Target sequence: QDLVELLIESGLASSKRVAREHISNNAISVNGEKVSADNPSLSFPLFDQYWLLQRGKKHFCLVKRA

Starting binder sequence: GPGEKVFGPDPDFVNEIFKLLDDVTHGAPDKALKHAEKAEKILKKLKKKKKLKEEEEEELEALLAALKNSVQKILISYDAALKQ

Here is the predicted structure of the unmutated complex.
Amino acid sequence: QDLVELLIESGLASSKRVAREHISNNAISVNGEKVSADNPSLSFPLFDQYWLLQRGKKHFCLVKRA
Amino acid sequence: GPGEKVFGPDPDFVNEIFKLLDDVTHGAPDKALKHAEKAEKILKKLKKKKKLKEEEEEELEALLAALKNSVQKILISYDAALKQ
Repeated sequence: QDLVELLIESGLASSKRVAREHISNNAISVNGEKVSADNPSLSFPLFDQYWLLQRGKKHFCLVKRA
Repeated sequence: GPGEKVFGPDPDFVNEIFKLLDDVTHGAPDKALKHAEKAEKILKKLKKKKKLKEEEEEELEALLAALKNSVQKILISYDAALKQ
């Protein structure tokens, strides 16, 4: 799943298990929109280039699309 | 993986970008532009304090420029439609 991989690549999660836990806790937002724990998916990147990831209130990472 | 480059931008900068995006979603591009201007001031301050890596600076500037351009185009379109 691309979202789980982005969370690991960005350092917002240390493993796939931790990434899924953050998603299930409703702690993840992408480009300002909270990711649904029920049907998590990676939204389209801004300008076909950027995902701005947030975990909780204080953890952010900007990821440029490969 | 799907990401090519990973950056850890300043939380205050990111918060203004999120407010900008929220305003666009809710049809308030004039408010969104104000948040873009606040984000620009934060970025300039970070640059003066040398708090940014060169790659991070370039990408944040590019993102902010693209966001400002998008908001300005929305505003221009509204003005043009009102004059027709």

The site lay on the S4 RNA-binding domain of tyrosine–tRNA ligase 1 from Vibrio parahaemolyticus serotype O3:K6. The binder, an 84-residue miniprotein, paired its first strand with the target's backbone at Leu62 and Lys64. Its first helix covered the target's Asn31, Gly32, Leu46, Leu52, Gln54 and Phe60, and its third helix met Phe47, Tyr50, Leu62 and Lys64. All structures and binding effects described here came from computation rather than measurement. Each mutant was built on, and compared with, the template, meaning the best design up to that point. Replacements always refer to binder residues.

With Val14Ala, in the binder's first helix, the modelled interface improved. Valine had rested against the target's Leu52 and Phe60, whereas alanine reached only Phe60. Elsewhere, binder Leu21 picked up target Gly32, binder Glu59 packed against target Tyr50, and binder Phe18 left target Asn31. A smaller side chain may have let the helix settle more comfortably. This mutant became the template.

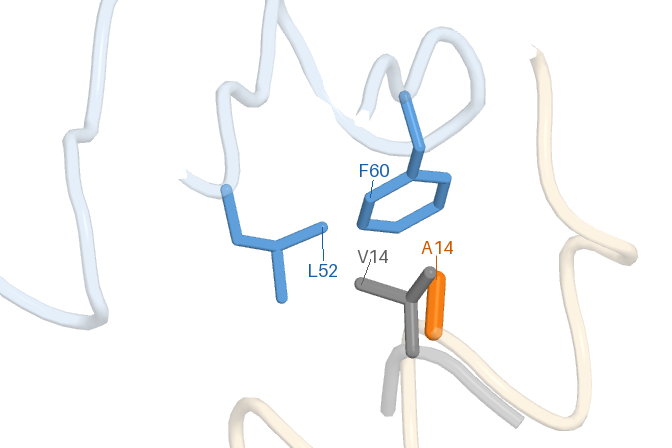
Val14Ala beside target Leu52 and Phe60, with the old side chain in gray, the new one in orange and the target's residues in blue. Dashes in these pictures mark polar contacts in a single prediction; the discussion ignores those that don't recur across predictions.

Ala66Phe, in the third helix, sent computed binding sharply down. Alanine had sat against the target's Phe47, and with phenylalanine in its place the complex could not be modelled reliably. Two aromatic rings can pack well together, but a gap filled by a methyl group probably had no room for a ring. Ala66 stayed.

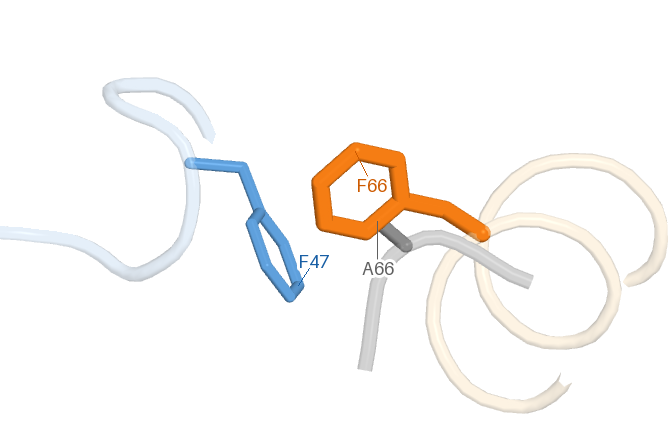
Ala66Phe and target Phe47.

The modelled interface deteriorated badly with Leu21Met. From the first helix, leucine had touched the target's Asn31, Gly32 and Leu46; methionine kept the first two but lost Leu46. Although also hydrophobic, methionine is unbranched and more flexible, and it seemed a poor substitute for leucine's forked tip against that nonpolar neighbor. The replacement was dropped.

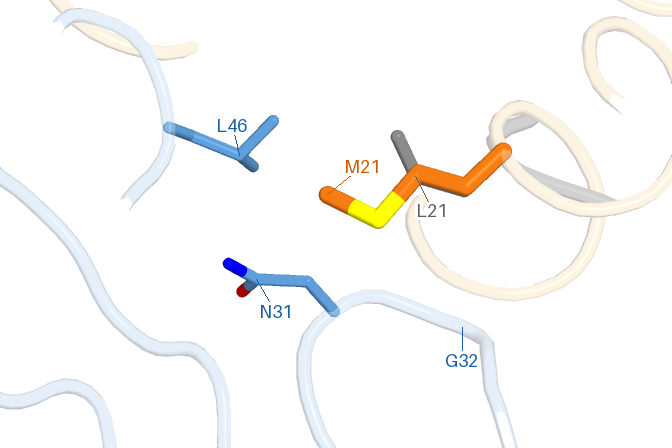
Leu21Met with target Asn31, Gly32 and Leu46.

Leu63Ile also lowered computed binding by a wide margin. This third-helix leucine had lain among the target's Phe47, Tyr50 and Leu62, and isoleucine no longer reached Phe47. The two side chains are the same size, but isoleucine branches closer to the backbone, so shape was the likely problem. The template kept Leu63.

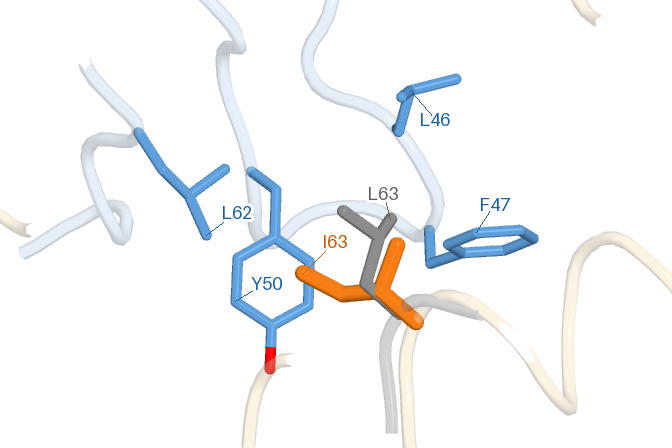
Leu63Ile with target Leu46, Phe47, Tyr50 and Leu62.

For Leu21Ile, computed binding went down. Isoleucine held on to the target's Asn31 but gave up Gly32 and Leu46. Both replacements at this position had lost Leu46, which suggested that this hydrophobic contact mattered. The contacts did not explain why isoleucine, which touched less, cost less than methionine. Leu21 was retained.

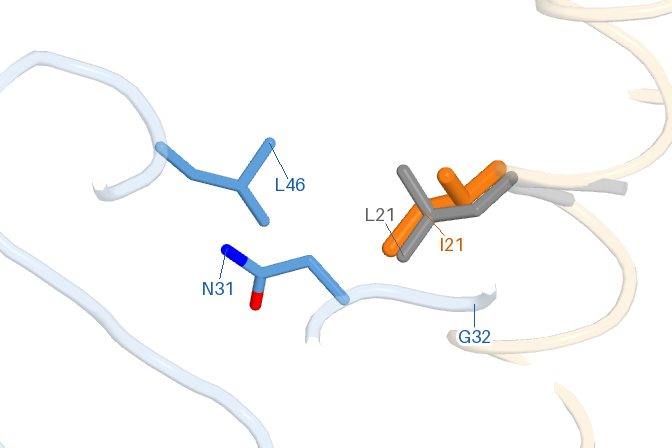
Leu21Ile with target Asn31, Gly32 and Leu46.

Glu59His caused a severe deterioration of the modelled interface. The glutamate, in the third helix, had formed a hydrogen bond with the target's Tyr50 and a salt bridge with Lys64, while packing against both. The mutant yielded no dependable binding mode. Histidine is shorter and lacks the negative charge, so it presumably could not serve both partners. It was not kept.

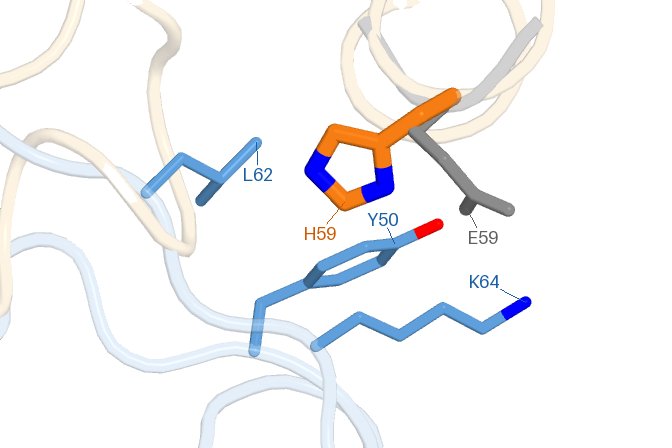
Glu59His, laid onto the template's pose, with target Tyr50, Leu62 and Lys64.

Computed binding fell steeply with Val6Tyr, in the binder's first strand. Valine had nestled against the target's Ser10 and Cys61. Tyrosine brought an aromatic ring tipped with a polar hydroxyl, but the mutant's placement on the target was too uncertain to show what either part did. The loss went unexplained, and the template was unchanged.

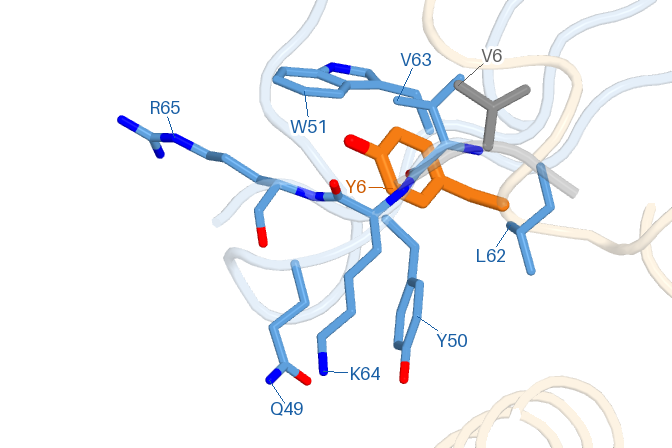
Val6Tyr, laid onto the template's pose, with target residues including Trp51, Leu62, Val63 and Lys64.

Under Glu4Asp, in the same strand, the modelled interface deteriorated greatly. Glutamate had only grazed the target's Val63, Lys64, Arg65 and Ala66, yet shortening it by one methylene left no trustworthy model of the complex. Those light contacts did not account for the result. Aspartate is generally less suited to strands and may have unsettled the backbone pairing. Glu4 remained.

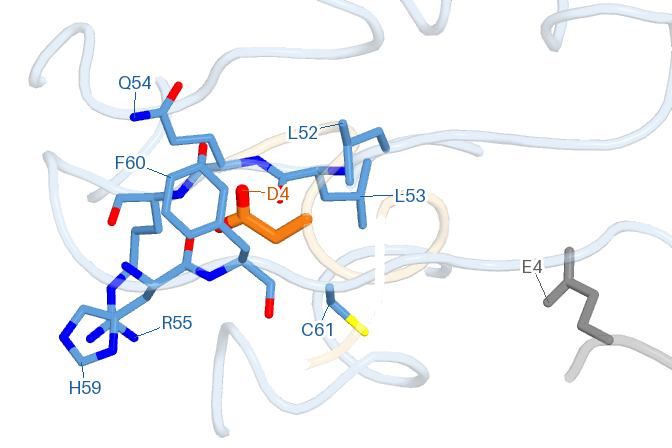
Glu4Asp, laid onto the template's pose, with target residues including Leu52, Gln54, Phe60 and Cys61.

Glu59Gly brought a large drop in computed binding. Glycine had no side chain to replace the hydrogen bond to the target's Tyr50 or the salt bridge to Lys64, and again no reliable pose emerged. Glycine also tends to loosen helices, but the similar result with histidine pointed to the missing carboxylate as a shared cause. The mutant was set aside.

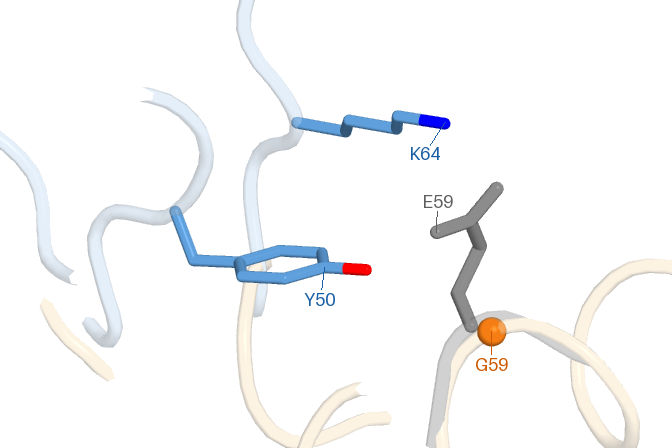
Glu59Gly, laid onto the template's pose, with target Tyr50 and Lys64.

When Glu59Gly was combined with Leu63Phe, computed binding again ended far below the template's. Phe63 kept leucine's partners on the target, Phe47, Tyr50 and Leu62, but Gly59 merely brushed Tyr50 and had no link to Lys64. The strand pairing also shifted: binder Lys5 lost its backbone hydrogen bond to target Lys64, and binder Val6 gained one to Leu62 while leaving Ser10. The ring evidently did not make up for the lost glutamate, and neither replacement was kept.

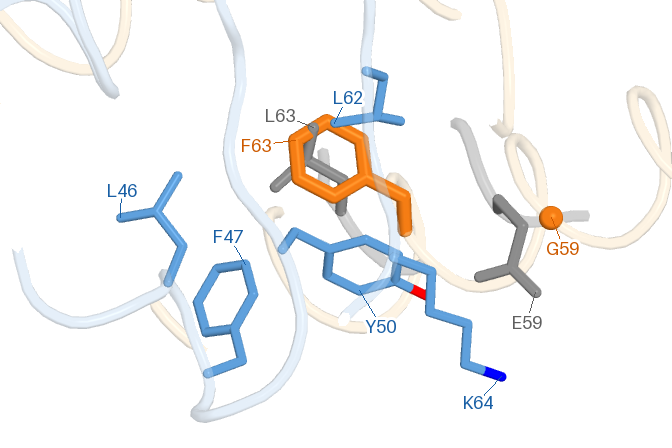
Glu59Gly and Leu63Phe with target Leu46, Phe47, Tyr50, Leu62 and Lys64.

The modelled interface deteriorated with Phe7Met, in the first strand. Phenylalanine had both hydrogen-bonded to the target's Leu62 through its backbone and packed against it; methionine preserved only the hydrogen bond. Binder Pro9 also came off Leu62, and binder Lys5 lost its backbone bond to target Lys64, while binder Val6 moved from Ser10 to Leu62. The ring may have helped hold the strand in position, and it stayed in the template.

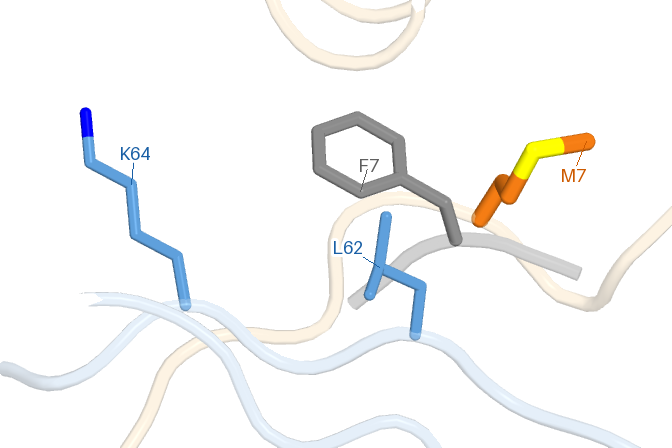
Phe7Met with target Leu62 and Lys64.

Phe7Gln together with Leu67Ala drove computed binding far down. Binder Phe7 had covered the target's Leu62, and binder Leu67, in the third helix, had leaned on Phe47. No credible complex was obtained. Making one side chain polar and trimming the other plausibly stripped hydrophobic cover from both spots, but their effects could not be separated. Both were discarded.

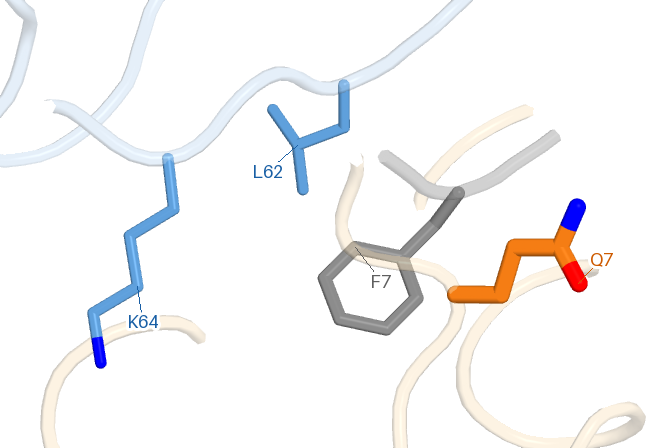
Phe7Gln with target Leu62 and Lys64.

With Glu4Pro and Leu63Phe paired, computed binding declined. Pro4 packed against the target's Glu9 and Val63, where glutamate had made only glancing contacts, though proline lacks the backbone NH that strands use for pairing. Phe63 kept target Tyr50 and Leu62 but traded Phe47 for Leu46. Binder Ser70 now met Phe47, and binder Leu21 lost Gly32. Neither replacement could be singled out as the cause, and neither was carried forward.

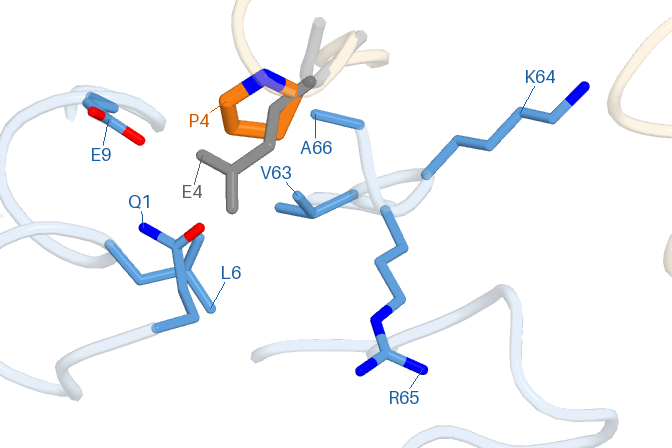
Glu4Pro with target residues including Glu9, Val63, Lys64 and Arg65.

Phe18Val, in the first helix, improved the modelled interface greatly. Phenylalanine had pressed on the target's Gly32, Leu52, Leu53, Gln54 and Phe60. Valine only skimmed this surface and no longer reached Leu53, and binder Leu21 lost its contact with Gly32. Added contact therefore did not explain the gain; the ring may have been crowding the helix against the target. This mutant, carrying Ala14 and Val18, became the template.

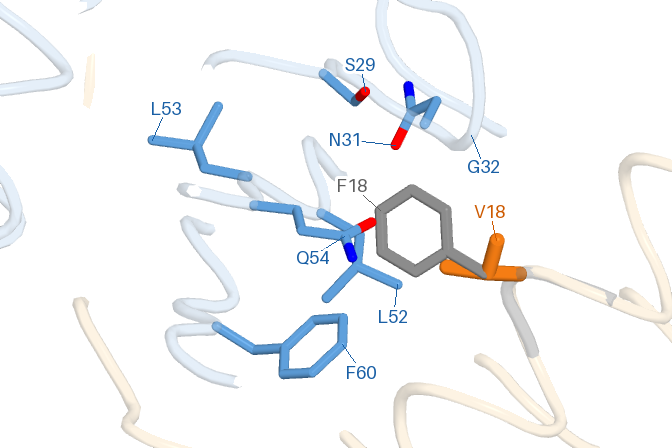
Phe18Val with target residues including Gly32, Leu52, Leu53, Gln54 and Phe60.

Computed binding went up when Val6Phe and Pro11Val were introduced together. In this template, binder Val6 had touched the target's Glu9, Ser10 and Cys61; phenylalanine kept these and extended to the hydrophobic Leu6 and Val63. At the start of the first helix, Val11 kept proline's contact with target Phe60 and added Lys58. Binder Gly3 lost its backbone hydrogen bond to target Glu9. Broader packing probably outweighed that loss, though the credit belonged to the pair, and both entered the template. The contrast with Val6Tyr might have reflected tyrosine's hydroxyl, but the rest of the binder differed too.

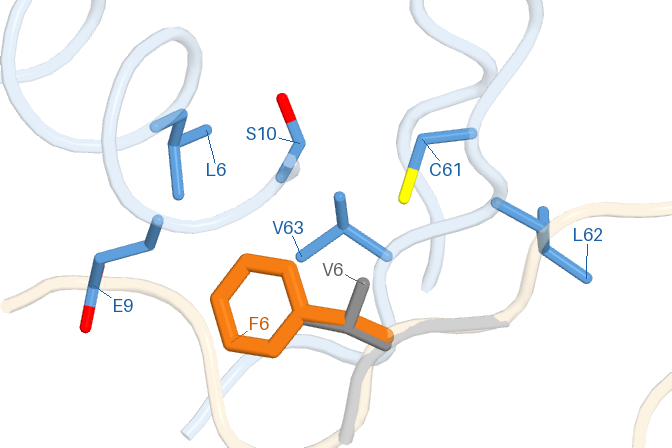
Val6Phe with target Leu6, Glu9, Ser10, Cys61, Leu62 and Val63.

Ser70Ala, in the third helix, left computed binding essentially unchanged. Serine had scarcely reached the target's Phe47, whereas alanine packed against it. A methyl group suits an aromatic neighbor, but this small contact at the edge of the site apparently added little. The template kept Ser70.

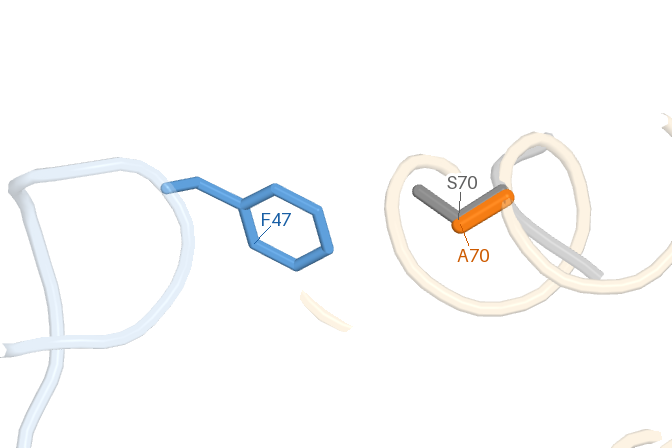
Ser70Ala and target Phe47.

The best design overall carried Val6Phe, Pro11Val, Val14Ala and Phe18Val. Its interface was modelled with confidence, and its computed binding was far above that of the starting binder.

Final binder sequence: GPGEKFFGPDVDFANEIVKLLDDVTHGAPDKALKHAEKAEKILKKLKKKKKLKEEEEEELEALLAALKNSVQKILISYDAALKQ

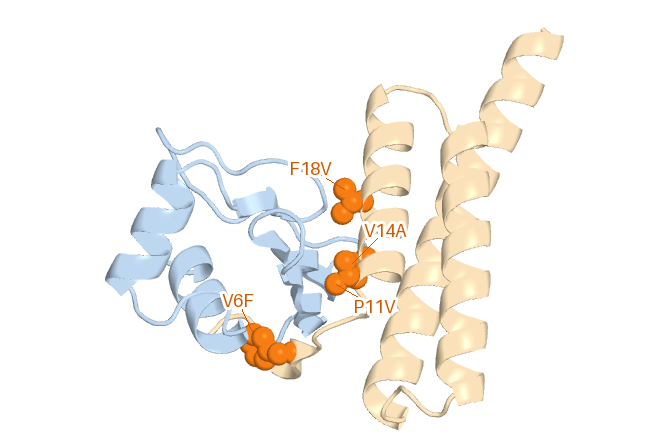
The whole final complex, with the target in pale blue, the binder in pale orange and the side chains that differ from the start as orange spheres.

For this target, the predictions favored a binder strand paired with the backbone of Leu62 and Lys64, with binder Glu4 retained and Phe7 covering target Leu62. They also favored Phe6, which reached the target's Leu6 and Val63, in combination with Val11 beside target Lys58 and Phe60. Along the first helix, small nonpolar side chains at binder positions 14 and 18 were preferred over the target's Leu52 and Phe60, along with leucine at 21 to reach target Leu46. In the third helix, the preferred arrangement had Glu59 bridging target Tyr50 and Lys64, and Leu63, Ala66 and Leu67 gathered around target Phe47; serine and alanine served about equally at 70.

The predictions argued against removing the carboxylate at binder position 59, placing a ring at 18 or 66, exchanging the leucines at 21 and 63 for similar hydrophobic residues, giving up the ring at 7, and using aspartate at 4 or tyrosine at 6. Overall, they favored side chains whose size and shape fitted each spot over those that simply touched more of the target.